Target: small ribosomal subunit protein uS17c from Oomycota, sequence MKPFFGKIVSNKMQKSVLVEVARIVKDPKYGKYYKKTKKFMAHDEENVCNIGDFVRLSPTRPLSKRKRWNVEEITRKAEV
Starting antibody, heavy and light variable domains, each numbered sequentially along its own chain: VH: EVKLEESGGGLVQPGGSMKLSCAASGFKFRYIRMDWVRQSPEKGLEWVAEIDLEKNDYATNYAESVKGRFTISRDDSRSVVYLQMNNLKPEDTGIYYCTGGRFFYWGQGTTLTVSS VL: DIVLTQSPASLAVSLGQRATISCRASESLENDIQTYLNWFQQKAGQPPKFLIYAAANLNSGVPARFSGSGSGTDFSLIIHPVEEDDTAVYFCQQSYGTSTTFGGGTKLEIK

All structures and binding changes described here are computed by a model, not measured in an experiment.

## Light D32Y

The starting antibody is the first parent sequence. In its light chain, D32 sits in CDR-L1, where its backbone hydrogen-bonds to target R23. The replacement swaps this small, negatively charged side chain for a large aromatic one. Would the light D32Y variant be predicted to bind the target better or worse than the parent sequence?

Result: Neither; predicted binding is about the same, and the parent sequence is kept. Light Y32 makes only slight contact with target M1 and R23, while the side chain of light Q34 gains a hydrogen bond to the backbone of target A22. The side chain at position 32 probably matters little, since the original contact came from the backbone.

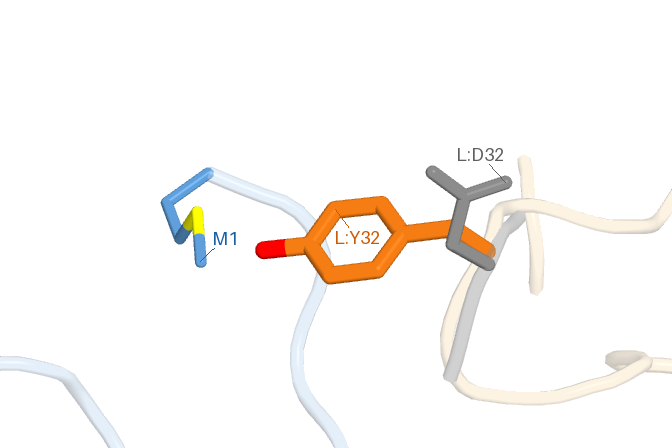
Light D32Y with target M1; the old side chain is gray, the new one orange and the target blue. Dashes in these pictures mark polar contacts in a single prediction; a bond that most other predictions lack is treated as absent in the text.

## Heavy G101R

Heavy G101 lies in CDR-H3 and only grazes target T75. The replacement puts a long, positively charged side chain where there was none. In terms of predicted binding, is the heavy G101R variant an improvement or a regression over the parent sequence?

Result: A regression, by prediction, so the parent sequence stands. Heavy R101 has no reliably modelled position, so its contacts cannot be read. One plausible reason is charge: target R76 and K77 are nearby, and both are positive like the new arginine.

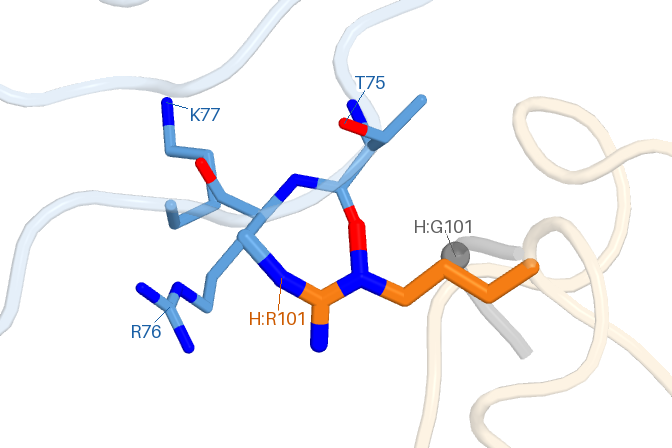
Heavy G101R with target T75, R76 and K77.

## Light I33Y

Light I33, in CDR-L1, packs against target F4. The replacement trades a purely hydrophobic side chain for a larger aromatic one that carries a hydroxyl group. Does the light I33Y variant enhance the predicted binding of the antibody to the target?

Result: Yes, it is predicted to enhance binding, and this variant becomes the parent sequence. Light Y33 packs against target M1 as well as F4, and its backbone hydrogen-bonds to target R23. A larger side chain with some polar character may suit this spot better than a purely hydrophobic one.

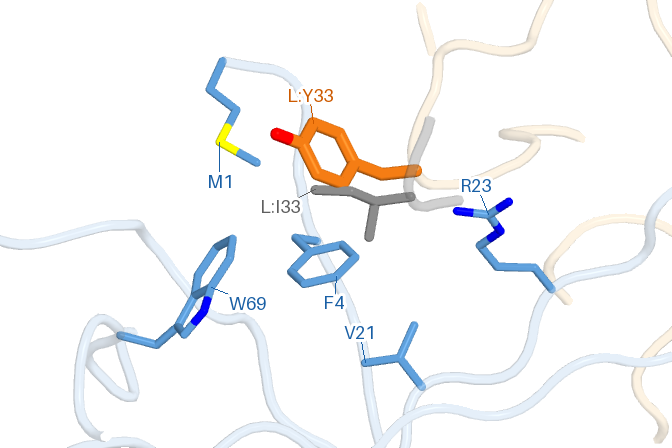
Light I33Y with target M1, F4, V21, R23 and W69.

## Light S95R

Light S95 belongs to CDR-L3 and has only a slight contact with target P3. The replacement introduces a much larger, positively charged side chain. Can you tell whether light S95R improves or worsens predicted binding to the target?

Result: It worsens it, by a large predicted margin, and the parent sequence does not change. The model gives light R95 no dependable placement. Bulk and charge are the likely problems, because the neighboring light Y96 already sits against target K2, which is also positive.

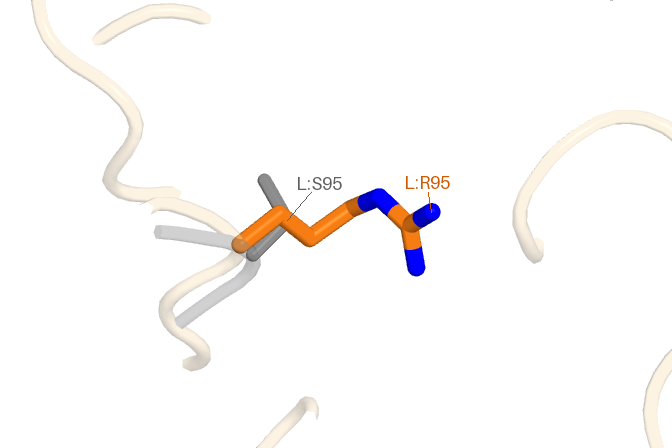
Light S95R, with no target residue close enough to be drawn.

## Heavy I32Y

Heavy I32, in CDR-H1, packs against target I74. The replacement exchanges a branched hydrophobic side chain for an aromatic one with a hydroxyl group. Does predicted binding survive heavy I32Y intact?

Result: Yes, and it improves by a large predicted margin; the variant is the new parent sequence. Heavy Y32 packs against target I74, T75 and R76, and its side chain hydrogen-bonds to the backbone of K77. Light Q34 and Y36 also gain packing on target F5, while heavy R33 loses its packing on E73 and heavy R102 its packing on P3. The likely advantage is that tyrosine combines a broad ring with a hydrogen-bonding group, where isoleucine offers only a hydrophobic surface.

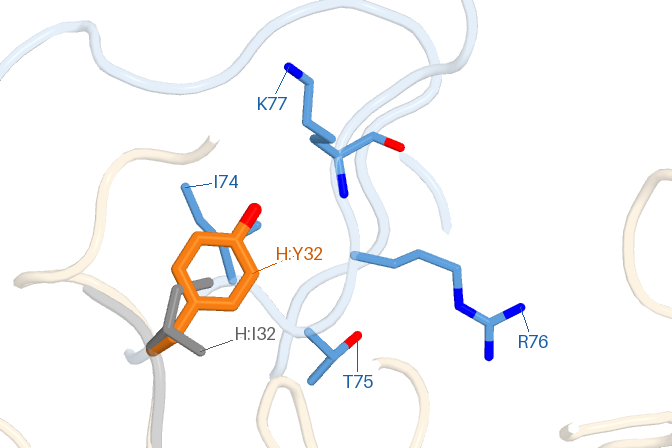
Heavy I32Y with target I74, T75, R76 and K77.

## Heavy G26E

Heavy G26 is at the start of CDR-H1, and its backbone hydrogen-bonds to target K77. The replacement adds a negatively charged side chain to a residue that had none. Is predicted binding of the antibody to the target lower or higher after heavy G26E?

Result: Lower, and by a large predicted margin, so the parent sequence is retained. Heavy E26 holds no lasting contact with the target. Other CDR-H1 contacts disappear too: the hydrogen bond from the heavy K28 side chain to the backbone of target V48, the heavy R30 salt bridge with E46, and the packing of heavy Y31 on E46. Opposite charge to K77 evidently does not rescue the variant; the added bulk probably disturbs the loop.

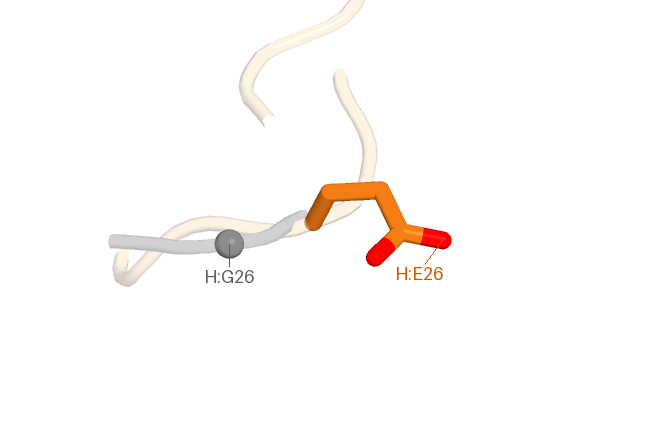
Heavy G26E, with no target residue close enough to be drawn.

## Heavy Y32V

In the parent sequence, heavy Y32 packs against target I74, T75 and R76, and its side chain hydrogen-bonds to the backbone of K77. The replacement is a small hydrophobic side chain. Would the heavy Y32V variant be predicted to bind better or worse than the parent sequence?

Result: Worse than the parent sequence, which remains in place, according to the prediction. Heavy V32 packs only against target I74, although heavy R33 regains its packing on E73. Valine has neither the ring nor the hydroxyl group of tyrosine, which probably accounts for the loss.

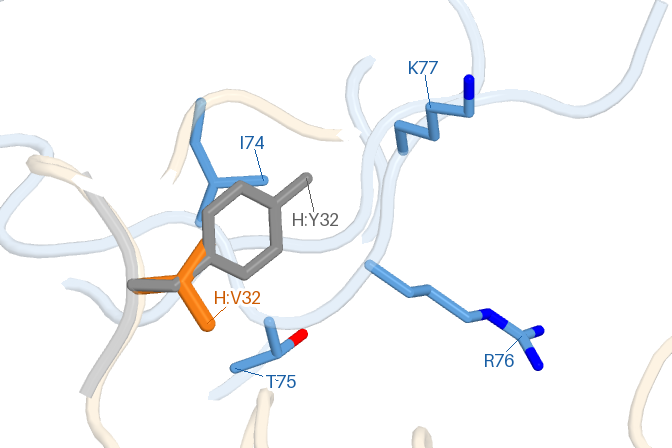
Heavy Y32V with target I74, T75, R76 and K77.

## Light D32Y in the current parent

This replacement returns, now alongside light Y33 and heavy Y32. Light D32 still uses its backbone to hydrogen-bond to target R23. In terms of predicted binding, is the light D32Y variant an improvement or a regression over the parent sequence?

Result: Neither; it is predicted to perform on par, and the parent sequence is unchanged. Light Y32 keeps the backbone hydrogen bond to target R23. That fits a position where the side chain contributes little.

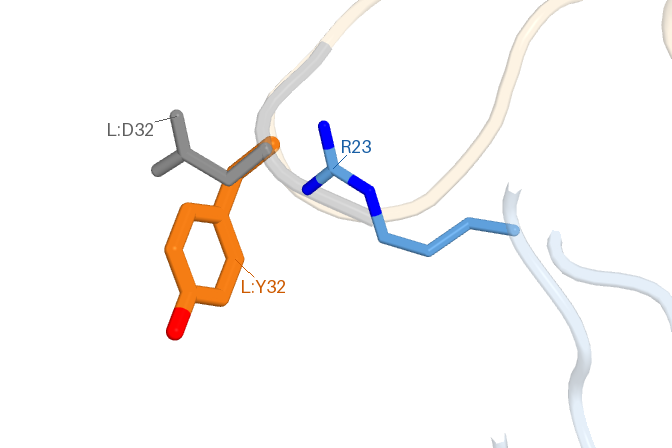
Light D32Y with target R23.

## Light Y33Q

Light Y33 in the parent sequence packs against target F4. The replacement removes the aromatic ring but leaves a fairly long, polar side chain. Does the light Y33Q variant enhance predicted binding?

Result: No, predicted binding is essentially unaltered, and the parent sequence stays. Light Q33 also packs against target F4. An aromatic ring therefore seems not to be essential here, perhaps because a polar side chain of sufficient length can cover the same residue.

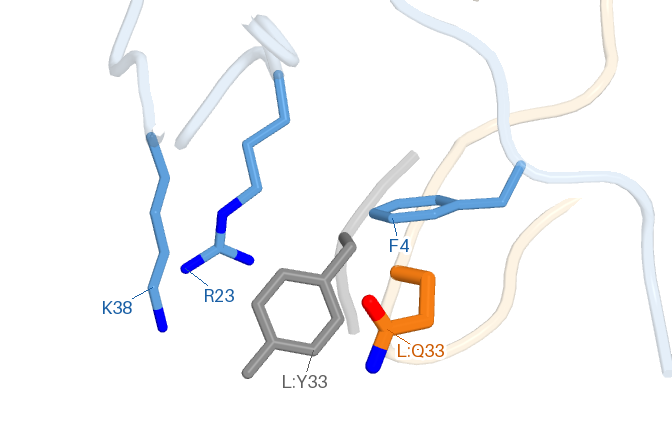
Light Y33Q with target F4, R23 and K38.

## Light N57M

Light N57, in CDR-L2, lightly touches target A22, I24 and K35. The replacement is longer and hydrophobic. Can you tell whether light N57M improves or worsens predicted binding?

Result: Neither; it looks neutral in the prediction, and the parent sequence is not replaced. Light M57 packs against target A22 and K35, and the side chain of light Q34 gains a hydrogen bond to the backbone of A22. The contacts do not explain why these gains bring no predicted benefit.

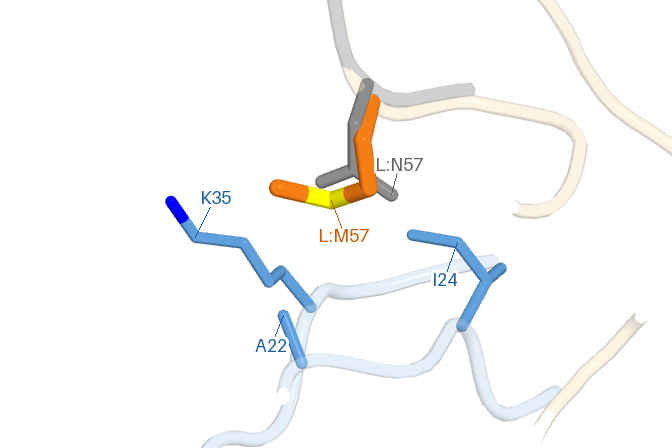
Light N57M with target A22, I24 and K35.

## Heavy F104I

Heavy F104, in CDR-H3, packs against target R76. The replacement is still hydrophobic, but smaller and without a ring. Does predicted binding survive heavy F104I intact?

Result: No, it weakens by a large predicted margin, leaving the parent sequence in place. Heavy I104 cannot be placed reliably. Hydrophobicity alone is apparently not enough; the flat aromatic surface against target R76 is probably what is missed.

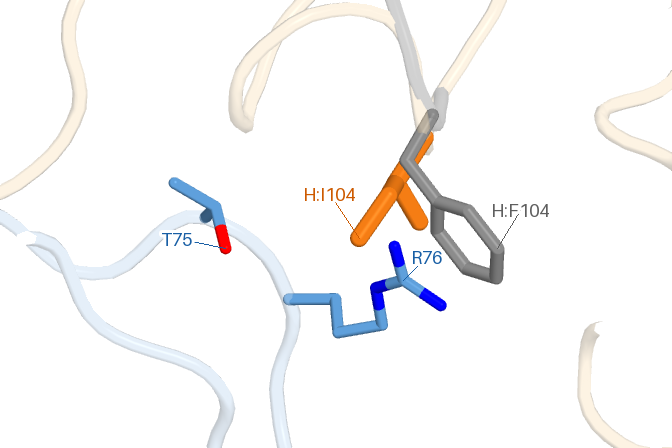
Heavy F104I, laid onto the earlier design's pose, with target T75 and R76.

## Heavy R30N

Heavy R30, in CDR-H1, forms a salt bridge with target E46. The replacement is shorter and uncharged. Is predicted binding lower or higher after heavy R30N?

Result: Lower, with a large predicted drop, so the parent sequence carries on. Heavy N30 keeps no stable contact with the target. Also lost are the backbone hydrogen bond from heavy G26 to target K77, the hydrogen bond from the heavy K28 side chain to the backbone of V48, and the packing of heavy Y31 on E46. A neutral asparagine cannot form the salt bridge, which is the likeliest root of the loss.

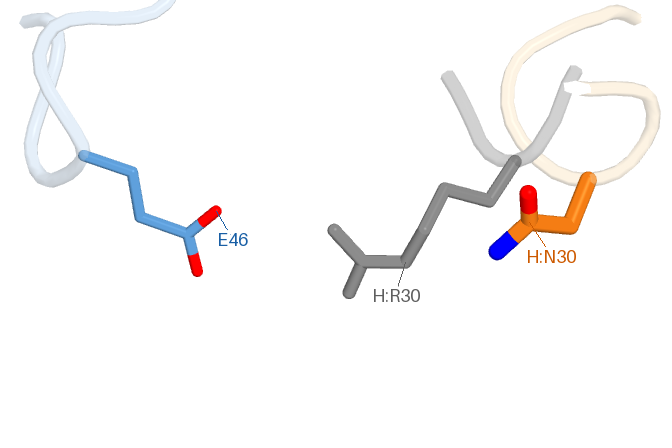
Heavy R30N with target E46.

## Heavy Y105Q

Heavy Y105, in CDR-H3, packs against target R76, and its side chain hydrogen-bonds to the backbone of K77. The replacement is polar but has no ring. Would the heavy Y105Q variant be predicted to bind better or worse than the parent sequence?

Result: Far worse than the parent sequence, which is kept, in the model's prediction. The position of heavy Q105 is too uncertain to assign contacts. Glutamine can still hydrogen-bond, so the missing aromatic ring is the more likely cause.

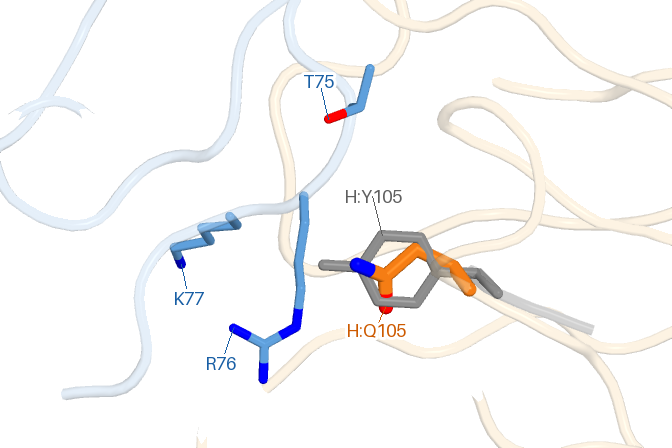
Heavy Y105Q with target T75, R76 and K77.

## Heavy Y31N

Heavy Y31, in CDR-H1, hydrogen-bonds to target E46, packs against E46, V48 and I74, and shares a backbone-to-backbone hydrogen bond with I74. The replacement is much smaller and polar. In terms of predicted binding, is the heavy Y31N variant an improvement or a regression?

Result: A regression, by prediction, and the parent sequence holds. Heavy N31 has only a faint contact with target I74. The target contacts of heavy G26, K28 and R30 vanish as well, while light S71 gains packing on target Y33. Asparagine is probably too small to cover the surface that tyrosine did.

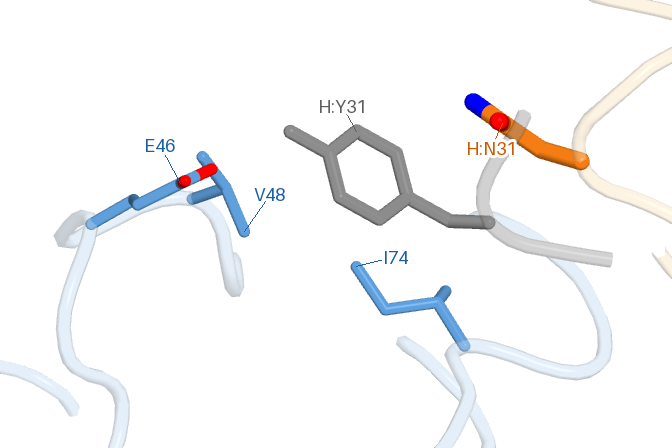
Heavy Y31N with target E46, V48 and I74.

## Light Y53D

Light Y53, a framework residue, packs against target F54. The replacement gives up an aromatic ring for a short, negatively charged side chain. Does the light Y53D variant enhance predicted binding?

Result: Yes, it is predicted to enhance binding, and it becomes the parent sequence. Light D53 forms a salt bridge with target R76. Light Q34 loses its packing on F4, and light N59 its hydrogen bond to R76. Pairing opposite charges probably outweighs these losses.

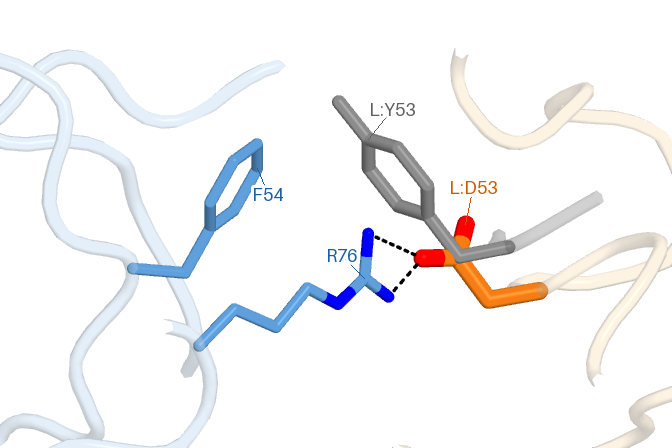
Light Y53D with target F54 and R76.

## The best design

The overall best is this last parent sequence, which carries heavy I32Y, light I33Y and light Y53D. It is predicted to bind far better than the starting antibody.

Final antibody, heavy and light variable domains: VH: EVKLEESGGGLVQPGGSMKLSCAASGFKFRYYRMDWVRQSPEKGLEWVAEIDLEKNDYATNYAESVKGRFTISRDDSRSVVYLQMNNLKPEDTGIYYCTGGRFFYWGQGTTLTVSS VL: DIVLTQSPASLAVSLGQRATISCRASESLENDYQTYLNWFQQKAGQPPKFLIDAAANLNSGVPARFSGSGSGTDFSLIIHPVEEDDTAVYFCQQSYGTSTTFGGGTKLEIK

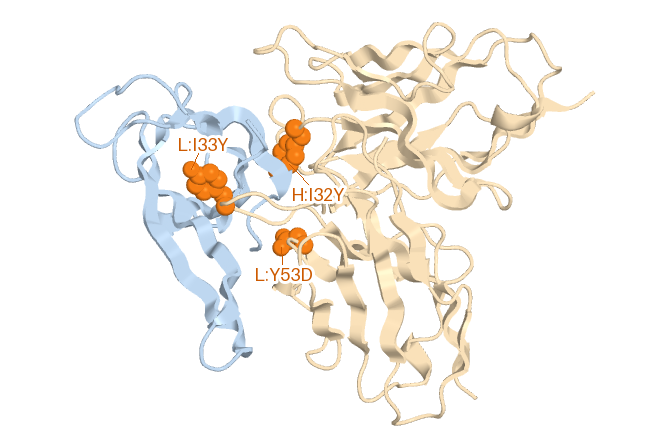
The whole final complex, with the target pale blue, the antibody pale orange and the side chains that differ from the start shown as orange spheres.

## What this target wants from a binder

The predictions favor a heavy chain that grips the target through CDR-H1 and CDR-H3. At heavy 32, tyrosine is preferred over both isoleucine and valine, and at heavy 31 tyrosine is preferred over asparagine. Heavy 30 calls for a positive side chain to meet target E46, while heavy 26 is best left as glycine. Heavy 104 and 105 appear to need aromatic residues against target R76, since neither isoleucine at the first nor glutamine at the second is tolerated.

On the light chain, a negative side chain at position 53 can pair with target R76. Position 33 favors tyrosine over isoleucine, but glutamine is predicted to do as well as tyrosine, so the ring itself may not matter. Positions 32 and 57 look permissive.

What to avoid is added bulk or positive charge at heavy 101 and light 95, near the target's own positive residues, and small or uncharged substitutes where CDR-H1 meets E46. New contacts alone are no guarantee of a gain, as light N57M shows.